Engineer: The site on our target, pyridoxamine 5'-phosphate oxidase from the Terrabacteria group, is crowded with carboxylates, with a few leucines among them. An antibody has to cover the hydrophobic surface while accommodating acids that are costly to take out of water.

The target sequence is: MINININLYTSEVINMKLTEEMKELVKTELAYIATADNEGNPNVGPKRTMRVLDDTHLIFCENTDGKHHANIKANGKISVTFIQREKNFGFRFDGIAKSYTDEEHMELAKEKAGVRPKAAAVIIEIKTIYTMASGPKAGKLYVEE

The starting Fv is: VH: QVQLQESGPGLVKPSETLSLTCTVSGFSLSEYYLHWVRQAPGKGLEWLGVIYPGGKTAYNTPFTSRLTISVDTSKNQFSLKLSSVTAADTAVYYCARRPHTDEEHWGQGTLVTVSS VL: EIVLTQSPDFQSVTPKEKVTITCRASQSVESYLHWYQQKPDQSPKLLIKHANELESGIPSRFSGSGSGTDFTLTINSLEAEDAATYYCQQDKSFPWTFGQGTKLEIK

Co-folded model of the target and the binder:
């Protein structure tokens, strides 16, 4: 009896780099982020300043210093989604966020987003990418074809 | 692998311009903050300035009228020019790269002596 | 500009002893305080980042603590190769500034 499931488990070692299609979605679509506190209480909301930092990172301006920022400082866990509603298509990026208040990172965020953050620059290291689409790929781990 | 190497004349005459080049490999200059730091013999470390991704610069206050930091991406180099030097500018000069994350890399340093 | 004042300027210590070096900032740098080791004729080597995060490859006898304005580098059980000059450095805001240095020598 041959174990056919080996390929499914080995596919979780995924290309963590943003594709050009993903970068286009980051450029054109409103980002929604999800964070949670250490007790698992979720928080969800938009971040208009979300931008590509490099092939493996996103950056955004934290302006309100609210629950998202507190959750990020507590555990760094974040999910970011970009959806083209008309095409029912997009991506989810799961990662680790770090918050920065030093002048160097604040200026980096200003350069990328066009405005200086009011509270912090947040950089997200992308760990896992999922396709968000209708049909057989719905909710599946992204695999570069 | 990330590497930075300073080069330039080891001796510069007073009142002239000190010119140094940092040659890099293993990364794209346009995506990183690039710094110059110096250390006079027997003294501590002194930050000189930075060039941002996109080409903006920030200089330490005593150097704003004399210091120019620039990038030449076609040569994988960034440069320091310090005008009107005196003996007080004698130091080991370091170039350094700061990524957007916490990893940093320094060059080996090059001694520049300002003397007649 | 943020001034960093280290203490002591110089310390002669016996191997295996615990060494403590302090750094005081003239205004809060939050956790944007880093510690470097520099041996003669070498570039500075990062030991501790963000006050208390040990850099990869650095022996666990090095630790850092503090936040805001008061910071400490600790070397538990000093080794002979730890003889060097130690600098604190802040990157909270430009200009970056360094402490004046603390030279450690082995008795």
């Amino acid at each position: 009896m041959i174990n056919i499931n080996i390929n499914l488990y080995t596919s979780e070692v995924i290309n963590m780099k943003l594709t050009e299609e993903m970068k286009e979605l980051v450029k054109t679509e409103l980002a929604y982020i999800a964070t949670a506190d250490n007790e698992g209480n979720p928080n969800v909301g938009p971040k208009r300043t979300m931008r590509v930092l490099d092939d493996t990172h996103l950056i955004f301006c934290e302006n309100t210093d609210g629950k998202h920022h507190a959750n990020i400082k507590a555990n760094g866990k974040i999910s970011v989604t970009f959806i083209q509603r008309e095409k029912n298509f997009g991506f989810r990026f799961d990662g680790i966020a770090k918050s920065y208040t030093d002048e160097e990172h604040m200026e980096l965020a200003k350069e990328k987003a066009g405005v200086r953050p009011k509270a912090a620059a947040v950089i997200i290291e992308i760990k896992t990418i999922y396709t968000m689409a209708s049909g057989p790929k719905a909710g599946k781990l992204y695999v570069e074809e | 692998q990330v590497q930075l190497q300073e080069s330039g004349p080891g001796l510069v005459k007073p009142s002239e311009t000190l010119s140094l080049t940092c040659t890099v490999s293993g990364f794209s200059l346009s995506e990183y903050y690039l710094h110059w730091v110096r250390q006079a013999p027997g003294k501590g470390l002194e930050w000189l300035g930075v060039i941002y991704p996109g080409g903006k610069t920030a200089y330490n206050t005593p150097f704003t009228s004399r210091l120019t930091i620039s990038v030449d991406t076609s040569k994988n180099q960034f440069s320091l020019k310090l005008s009107s030097v005196t003996a007080a500018d004698t130091a080991v000069y370091y170039c350094a790269r700061r990524p957007h994350t916490d990893e940093e890399h320094w060059g080996q340093g090059t001694l520049v002596t300002v003397s007649s | 500009e943020i001034v960093l004042t280290q203490s002591p300027d110089f310390q002669s210590v016996t191997p295996k002893e615990k060494v403590t070096i302090t750094c005081r900032a003239s205004q809060s740098v939050e956790s944007y305080l880093h510690w470097y080791q520099q041996k003669p004729d070498q570039s500075p080597k990062l030991l501790i980042k963000h006050a208390n995060e040990l850099e990869s490859g650095i022996p666990s006898r090095f630790s850092g603590s503090g936040s805001g304005t008061d910071f400490t580098l600790t070397i538990n059980s000093l080794e002979a190769e730890d003889a060097a000059t130690y600098y604190c450095q802040q990157d909270k805001s430009f200009p970056w500034t360094f402490g004046q240095g603390t030279k450690l020598e082995i008795k």

Analyst: The structures here are computed rather than measured, so read every effect on binding as a prediction. Residues are numbered sequentially along each chain, not by an antibody scheme.

Engineer: Light-chain Phe94 lies against target Glu103 and Glu104, and its backbone hydrogen-bonds to Glu103. What does F94Y do?

Analyst: It is predicted to be harmless but brings no gain, so Phe stays. Tyr keeps those contacts and adds a hydrogen bond to target Glu104, which may only repay the cost of displacing water.

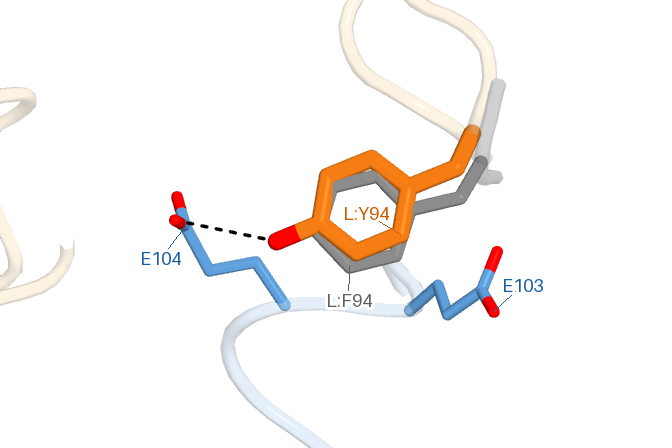
Light-chain F94Y beside target Glu103 and Glu104, with the old side chain gray, the new one orange and the target's residues blue. Only one of the repeated predictions is pictured each time, with dashes for its possible hydrogen bonds; a bond that most other predictions lack is treated as absent in the text.

Engineer: Light-chain Asp91, in CDR-L3, only grazes target Asp102 and Glu103. How does D91P fare?

Analyst: Predicted affinity rises, and this variant becomes the working design. Proline merely brushes target Asp102, so the likely benefit is the removal of a negative charge beside two target acids.

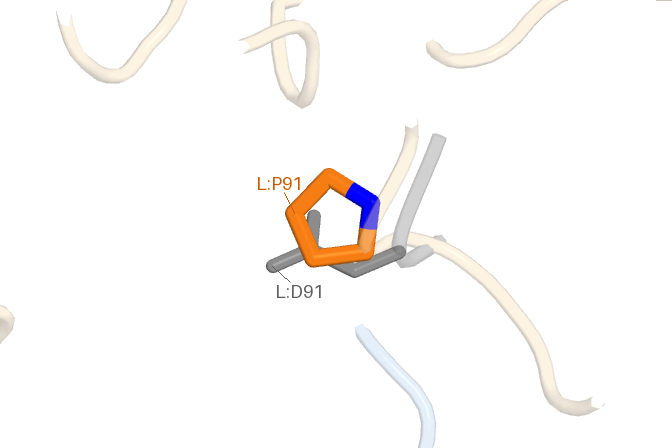
Light-chain D91P, with no target residue close enough to draw.

Engineer: And heavy-chain A58V, in CDR-H2, where the alanine has no lasting contact with the target?

Analyst: Predicted binding is about the same, and Ala stays. Valine makes no steady contact either, so its extra bulk probably has nothing to act on.

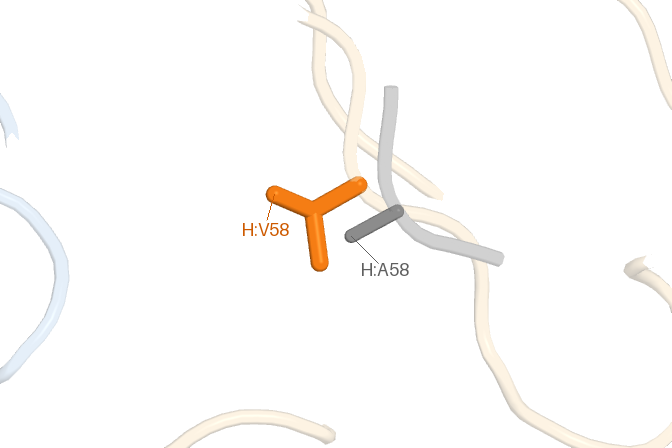
Heavy-chain A58V, with no target residue near enough to show.

Engineer: Heavy-chain Tyr33, in CDR-H1, rests on target Glu104 and Leu108 and hydrogen-bonds to their backbone. What happens with Y33F?

Analyst: It outperforms the working design in silico and is carried forward. The ring still covers both residues, without the hydrogen bonds. The hydroxyl may cost more to bury than those bonds return.

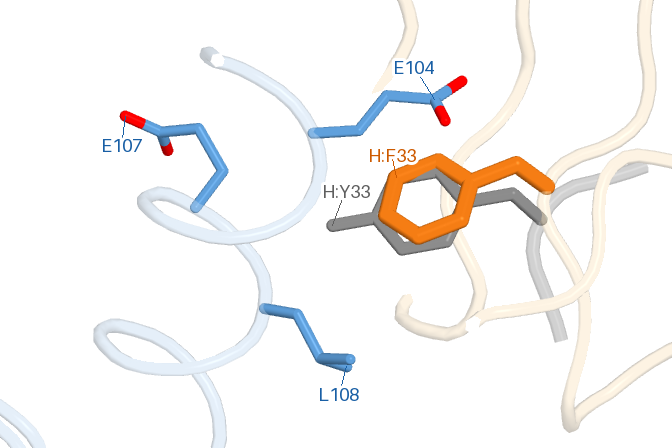
Heavy-chain Y33F with target Glu104, Glu107 and Leu108.

Engineer: Light-chain Tyr32, in CDR-L1, bonds to the backbone of target Thr101 and leans on Thr101 and Asp102. What about light-chain Y32E+F94Y, which also revisits the ring beside target Glu103 and Glu104?

Analyst: The predicted effect is neutral, and neither mutation is kept. Light-chain Glu32 preserves the tyrosine's contacts but sits near the like charge of target Asp102. Light-chain Tyr94 bonds to target Glu104, while the bond to Glu103 goes. Elsewhere, one salt bridge forms and another breaks, so gains and losses may cancel.

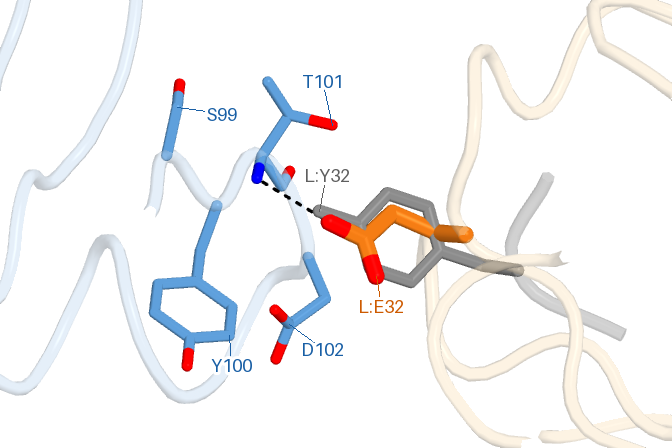
Light-chain Y32E with target Ser99, Tyr100, Thr101 and Asp102.

Engineer: What if light-chain Y32G takes away that side chain next to target Thr101 and Asp102?

Analyst: Predicted affinity falls, so Tyr remains. Glycine has no steady hold on the target, and light-chain Phe94 loses its backbone bond to target Glu103. The tyrosine seems to support neighboring contacts as well as its own.

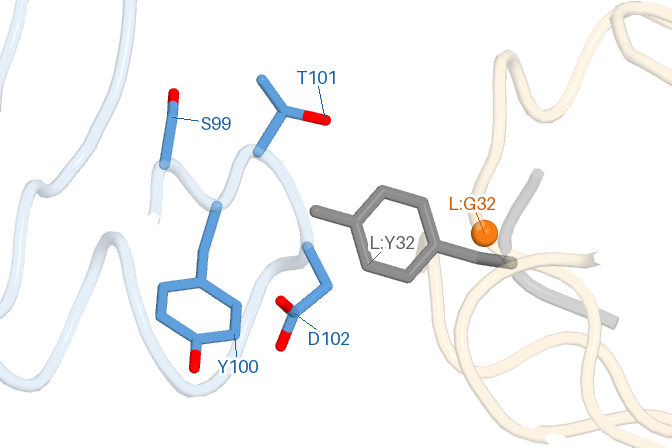
Light-chain Y32G facing target Ser99 through Asp102.

Engineer: Heavy-chain Thr101, in CDR-H3, makes only glancing contact with target His57 and Ile123. Does T101S matter?

Analyst: Predicted affinity holds level, and Thr is retained. Serine just skims target Tyr100, which suggests that this position contributes little with either residue.

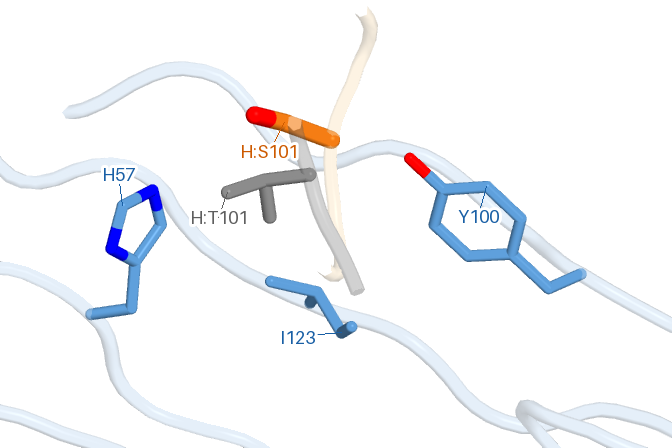
Heavy-chain T101S with target His57, Tyr100 and Ile123.

Engineer: Heavy-chain Arg98, in the same loop, lies along target Glu104 and forms a salt bridge with it. What does R98F give?

Analyst: It is predicted to be harmless, though it is not adopted. Phe hardly reaches target Glu104, while heavy-chain Phe33 gains contact with target Glu107 and heavy-chain His100 with target His105. That packing may offset the missing bridge, or the bridge may be worth less than it looks.

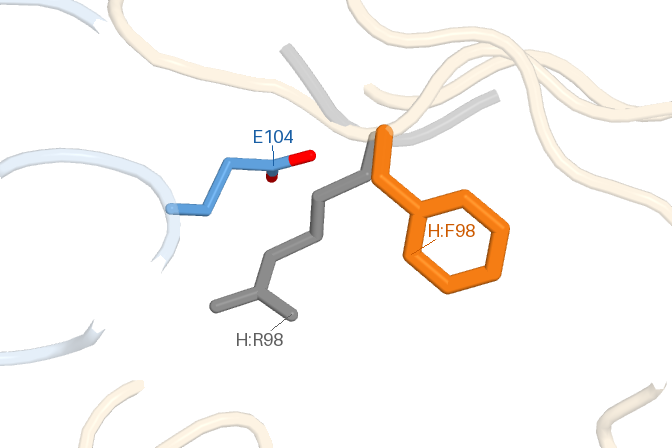
Heavy-chain R98F beside target Glu104.

Engineer: Back at light-chain Tyr32 and its contacts with target Thr101 and Asp102, how does Y32I do?

Analyst: It is a poorer predicted binder and is set aside. Isoleucine touches target Asp102 but cannot hydrogen-bond through its side chain. Light-chain Lys92 also loses its bonds to target Thr101, and light-chain Phe94 its bond to target Glu103. Tyr and Glu both bond to the target's Thr101 backbone while Gly and Ile do not, so that bond plausibly matters more than hydrophobic bulk.

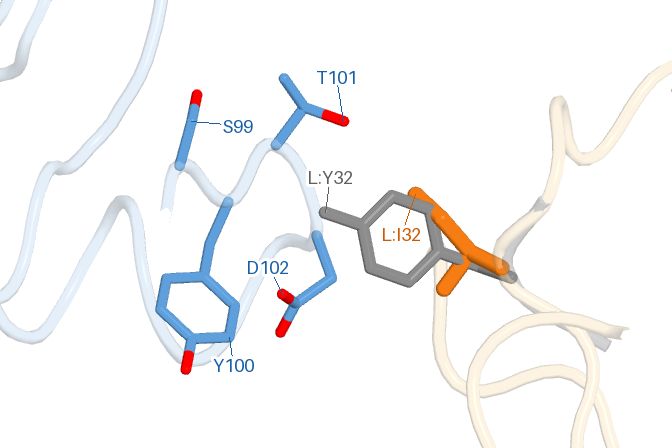
Light-chain Y32I near target Ser99, Tyr100, Thr101 and Asp102.

Engineer: Light-chain Pro91 is just within reach of target Asp102. What about P91H?

Analyst: The two are about even in silico, and Pro stays. Histidine makes the same faint contact. This supports the idea that the earlier gain comes from losing the aspartate rather than from proline's rigidity.

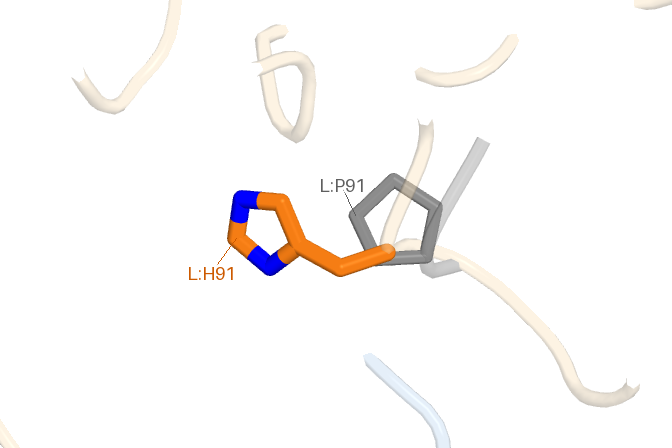
Light-chain P91H, with no target residue within drawing distance.

Engineer: Heavy-chain Tyr52 sits against target Glu107. Heavy-chain His100 contacts target Leu53 and Leu108, hydrogen-bonds to Asp54, and uses its backbone to bond to His105. What comes of Y52F+H100P?

Analyst: The predicted effect is positive, and both enter the working design. Heavy-chain Phe52 touches target Glu104 as well as Glu107. Heavy-chain Pro100 keeps the leucine contacts and the backbone bond, but gives up target Asp54. Broader ring packing or a stiffer loop could be responsible, and this variant cannot separate them.

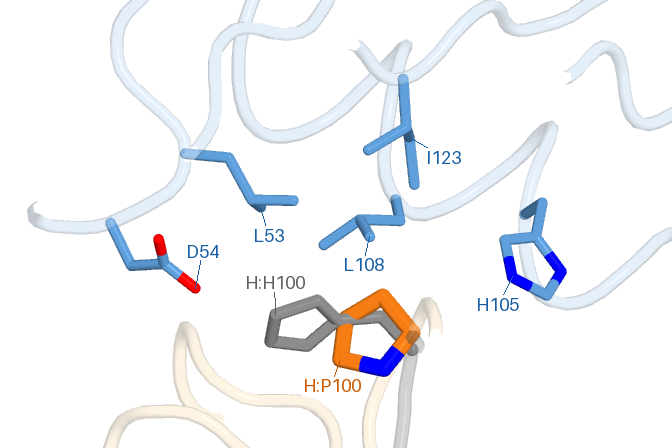
Heavy-chain H100P with target Leu53, Asp54, His105, Leu108 and Ile123.

Engineer: Heavy-chain His35, in CDR-H1, hydrogen-bonds to target Glu104. How does H35N compare?

Analyst: It is predicted to be harmful, so His stays. Asparagine makes no stable target contact and is probably too short to reach the carboxylate, leaving that acid with one partner fewer.

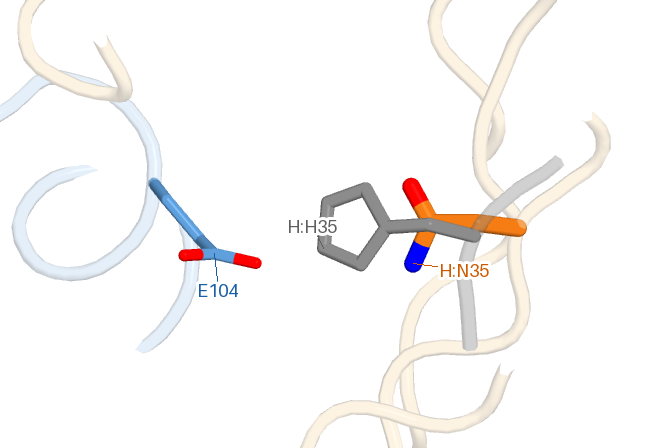
Heavy-chain H35N beside target Glu104.

Engineer: Heavy-chain Gly54 scarcely meets target Glu111, and heavy-chain Pro100 sits on the target's two leucines. What does G54H+P100I do?

Analyst: The pair underperforms in silico and is dropped. Heavy-chain His54 settles against target Glu111, and heavy-chain Ile100 retains the proline's contacts. The contacts do not explain the loss, and neither mutation can be singled out.

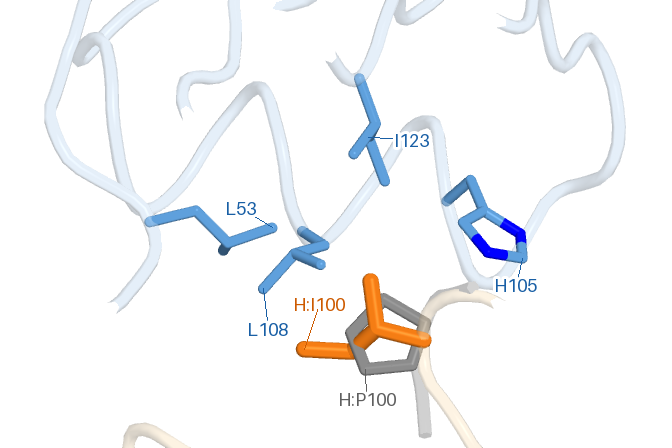
Heavy-chain P100I with target Leu53, His105, Leu108 and Ile123.

Engineer: Heavy-chain F33S+G54E changes the ring on target Glu104 and Leu108, along with the glycine near target Glu111. What is the result?

Analyst: Predicted affinity is essentially unchanged, and the working design stands. Heavy-chain Ser33 trades the ring's packing for a hydrogen bond to target Glu104. Heavy-chain Glu54 lies against target Glu111 and bonds to it through its own backbone. These contacts may compensate for the ring, so an aromatic residue is apparently not the only workable choice.

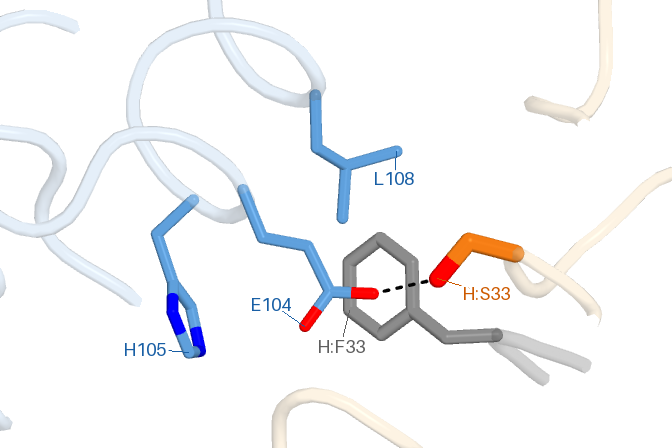
Heavy-chain F33S with target Glu104, His105 and Leu108.

Engineer: And heavy-chain G54Q+R98G, which changes that same glycine and the arginine bridging to target Glu104?

Analyst: The predicted effect is negative, and neither is kept. Heavy-chain Gln54 contacts target Glu111, while heavy-chain Gly98 has no steady target contact. Since Phe is tolerated in place of the arginine, the lost salt bridge alone is an unlikely explanation. Glycine may leave a gap or loosen the loop, though the glutamine could also be responsible.

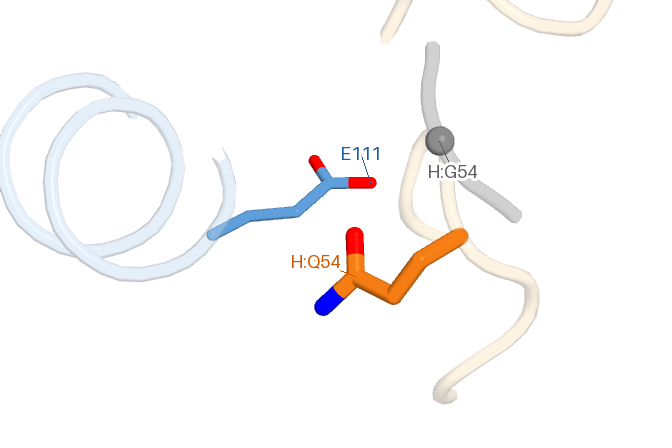
Heavy-chain G54Q beside target Glu111.

Engineer: Heavy-chain Pro99 has no persistent target contact, while its neighbor Pro100 touches target Leu53 and Leu108 and has a backbone bond to His105. What about P99H+P100H?

Analyst: This is a better predicted binder and becomes the working design. Heavy-chain His99 only brushes target Asp54. The restored heavy-chain His100 nestles against target Leu53, His57 and Ile123, regains the bond to Asp54 and keeps the one to His105. Replacing adjacent prolines may let the loop fit better against the target's strands, but the credit belongs to the pair.

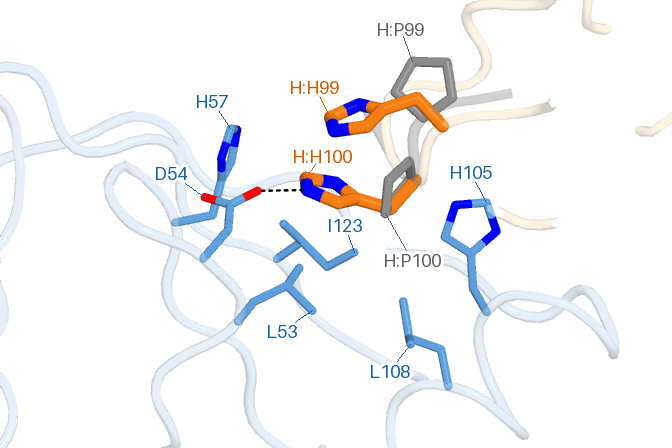
Heavy-chain P99H+P100H with target Leu53, Asp54, His57, His105, Leu108 and Ile123.

Engineer: With heavy-chain His100 now against target Leu53, His57 and Ile123 and bonded to Asp54, what does H100Y do?

Analyst: Predicted affinity falls, and His is retained. Tyrosine keeps those contacts, reaches target Leu108 and adds a hydrogen bond to target His57, although heavy-chain Pro53 loses touch with that leucine. The contacts offer no clear explanation, but the larger ring may crowd the site.

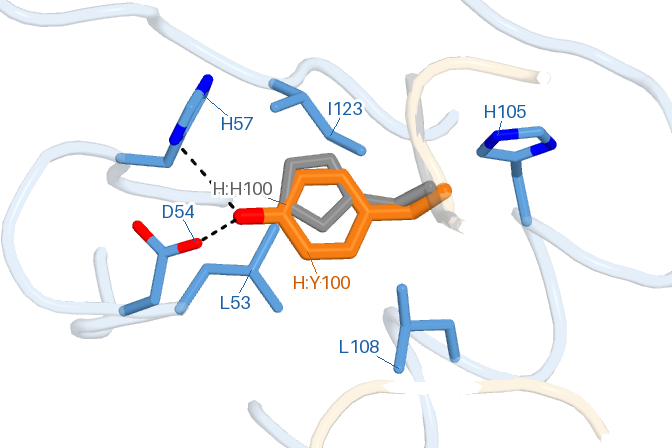
Heavy-chain H100Y with target Leu53, Asp54, His57, His105, Leu108 and Ile123.

Engineer: Which design ranks highest overall?

Analyst: The one carrying light-chain D91P and heavy-chain Y33F+Y52F+P99H, with heavy-chain His100 as it is at the start. It is a far better predicted binder than the starting Fv, and its interface is modelled with confidence.

Its sequence is: VH: QVQLQESGPGLVKPSETLSLTCTVSGFSLSEYFLHWVRQAPGKGLEWLGVIFPGGKTAYNTPFTSRLTISVDTSKNQFSLKLSSVTAADTAVYYCARRHHTDEEHWGQGTLVTVSS VL: EIVLTQSPDFQSVTPKEKVTITCRASQSVESYLHWYQQKPDQSPKLLIKHANELESGIPSRFSGSGSGTDFTLTINSLEAEDAATYYCQQPKSFPWTFGQGTKLEIK

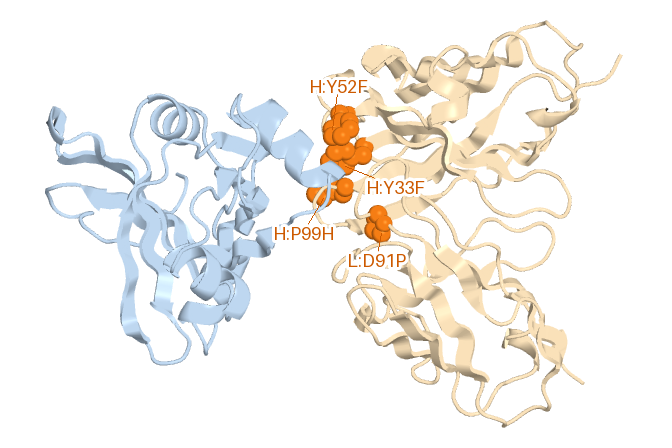
The whole final complex, with the target pale blue, the binder pale orange and the side chains that differ from the start as orange spheres.

Engineer: So what does this target want from a binder?

Analyst: The predictions favor surrounding target Glu104 with polar partners and nonpolar rings. Heavy-chain His35 supplies a hydrogen bond, and heavy-chain Arg98 a salt bridge, although a bulky Phe is tolerated in the arginine's place. Heavy-chain Phe33 and Phe52 cover the target helix at Glu104, Glu107 and Leu108, with Phe preferred to Tyr on its own evidence only at position 33. Heavy-chain Lys56 pairs with target Glu107.

Against the target's strands, they favor heavy-chain His100 alongside His99, combining packing with a bond to target Asp54. At the target's Thr101 loop, they favor a light-chain residue 32 long and polar enough to bond to the backbone, as Tyr is, with light-chain Lys92 and Phe94 holding target Thr101 and Glu103 between them.

They disfavor Asp at light-chain 91, Gly or Ile at light-chain 32, Asn at heavy-chain 35, Tyr at heavy-chain 100 and, less certainly, Gly at heavy-chain 98. On this acidic surface, an extra hydrogen bond does not by itself mean higher predicted affinity.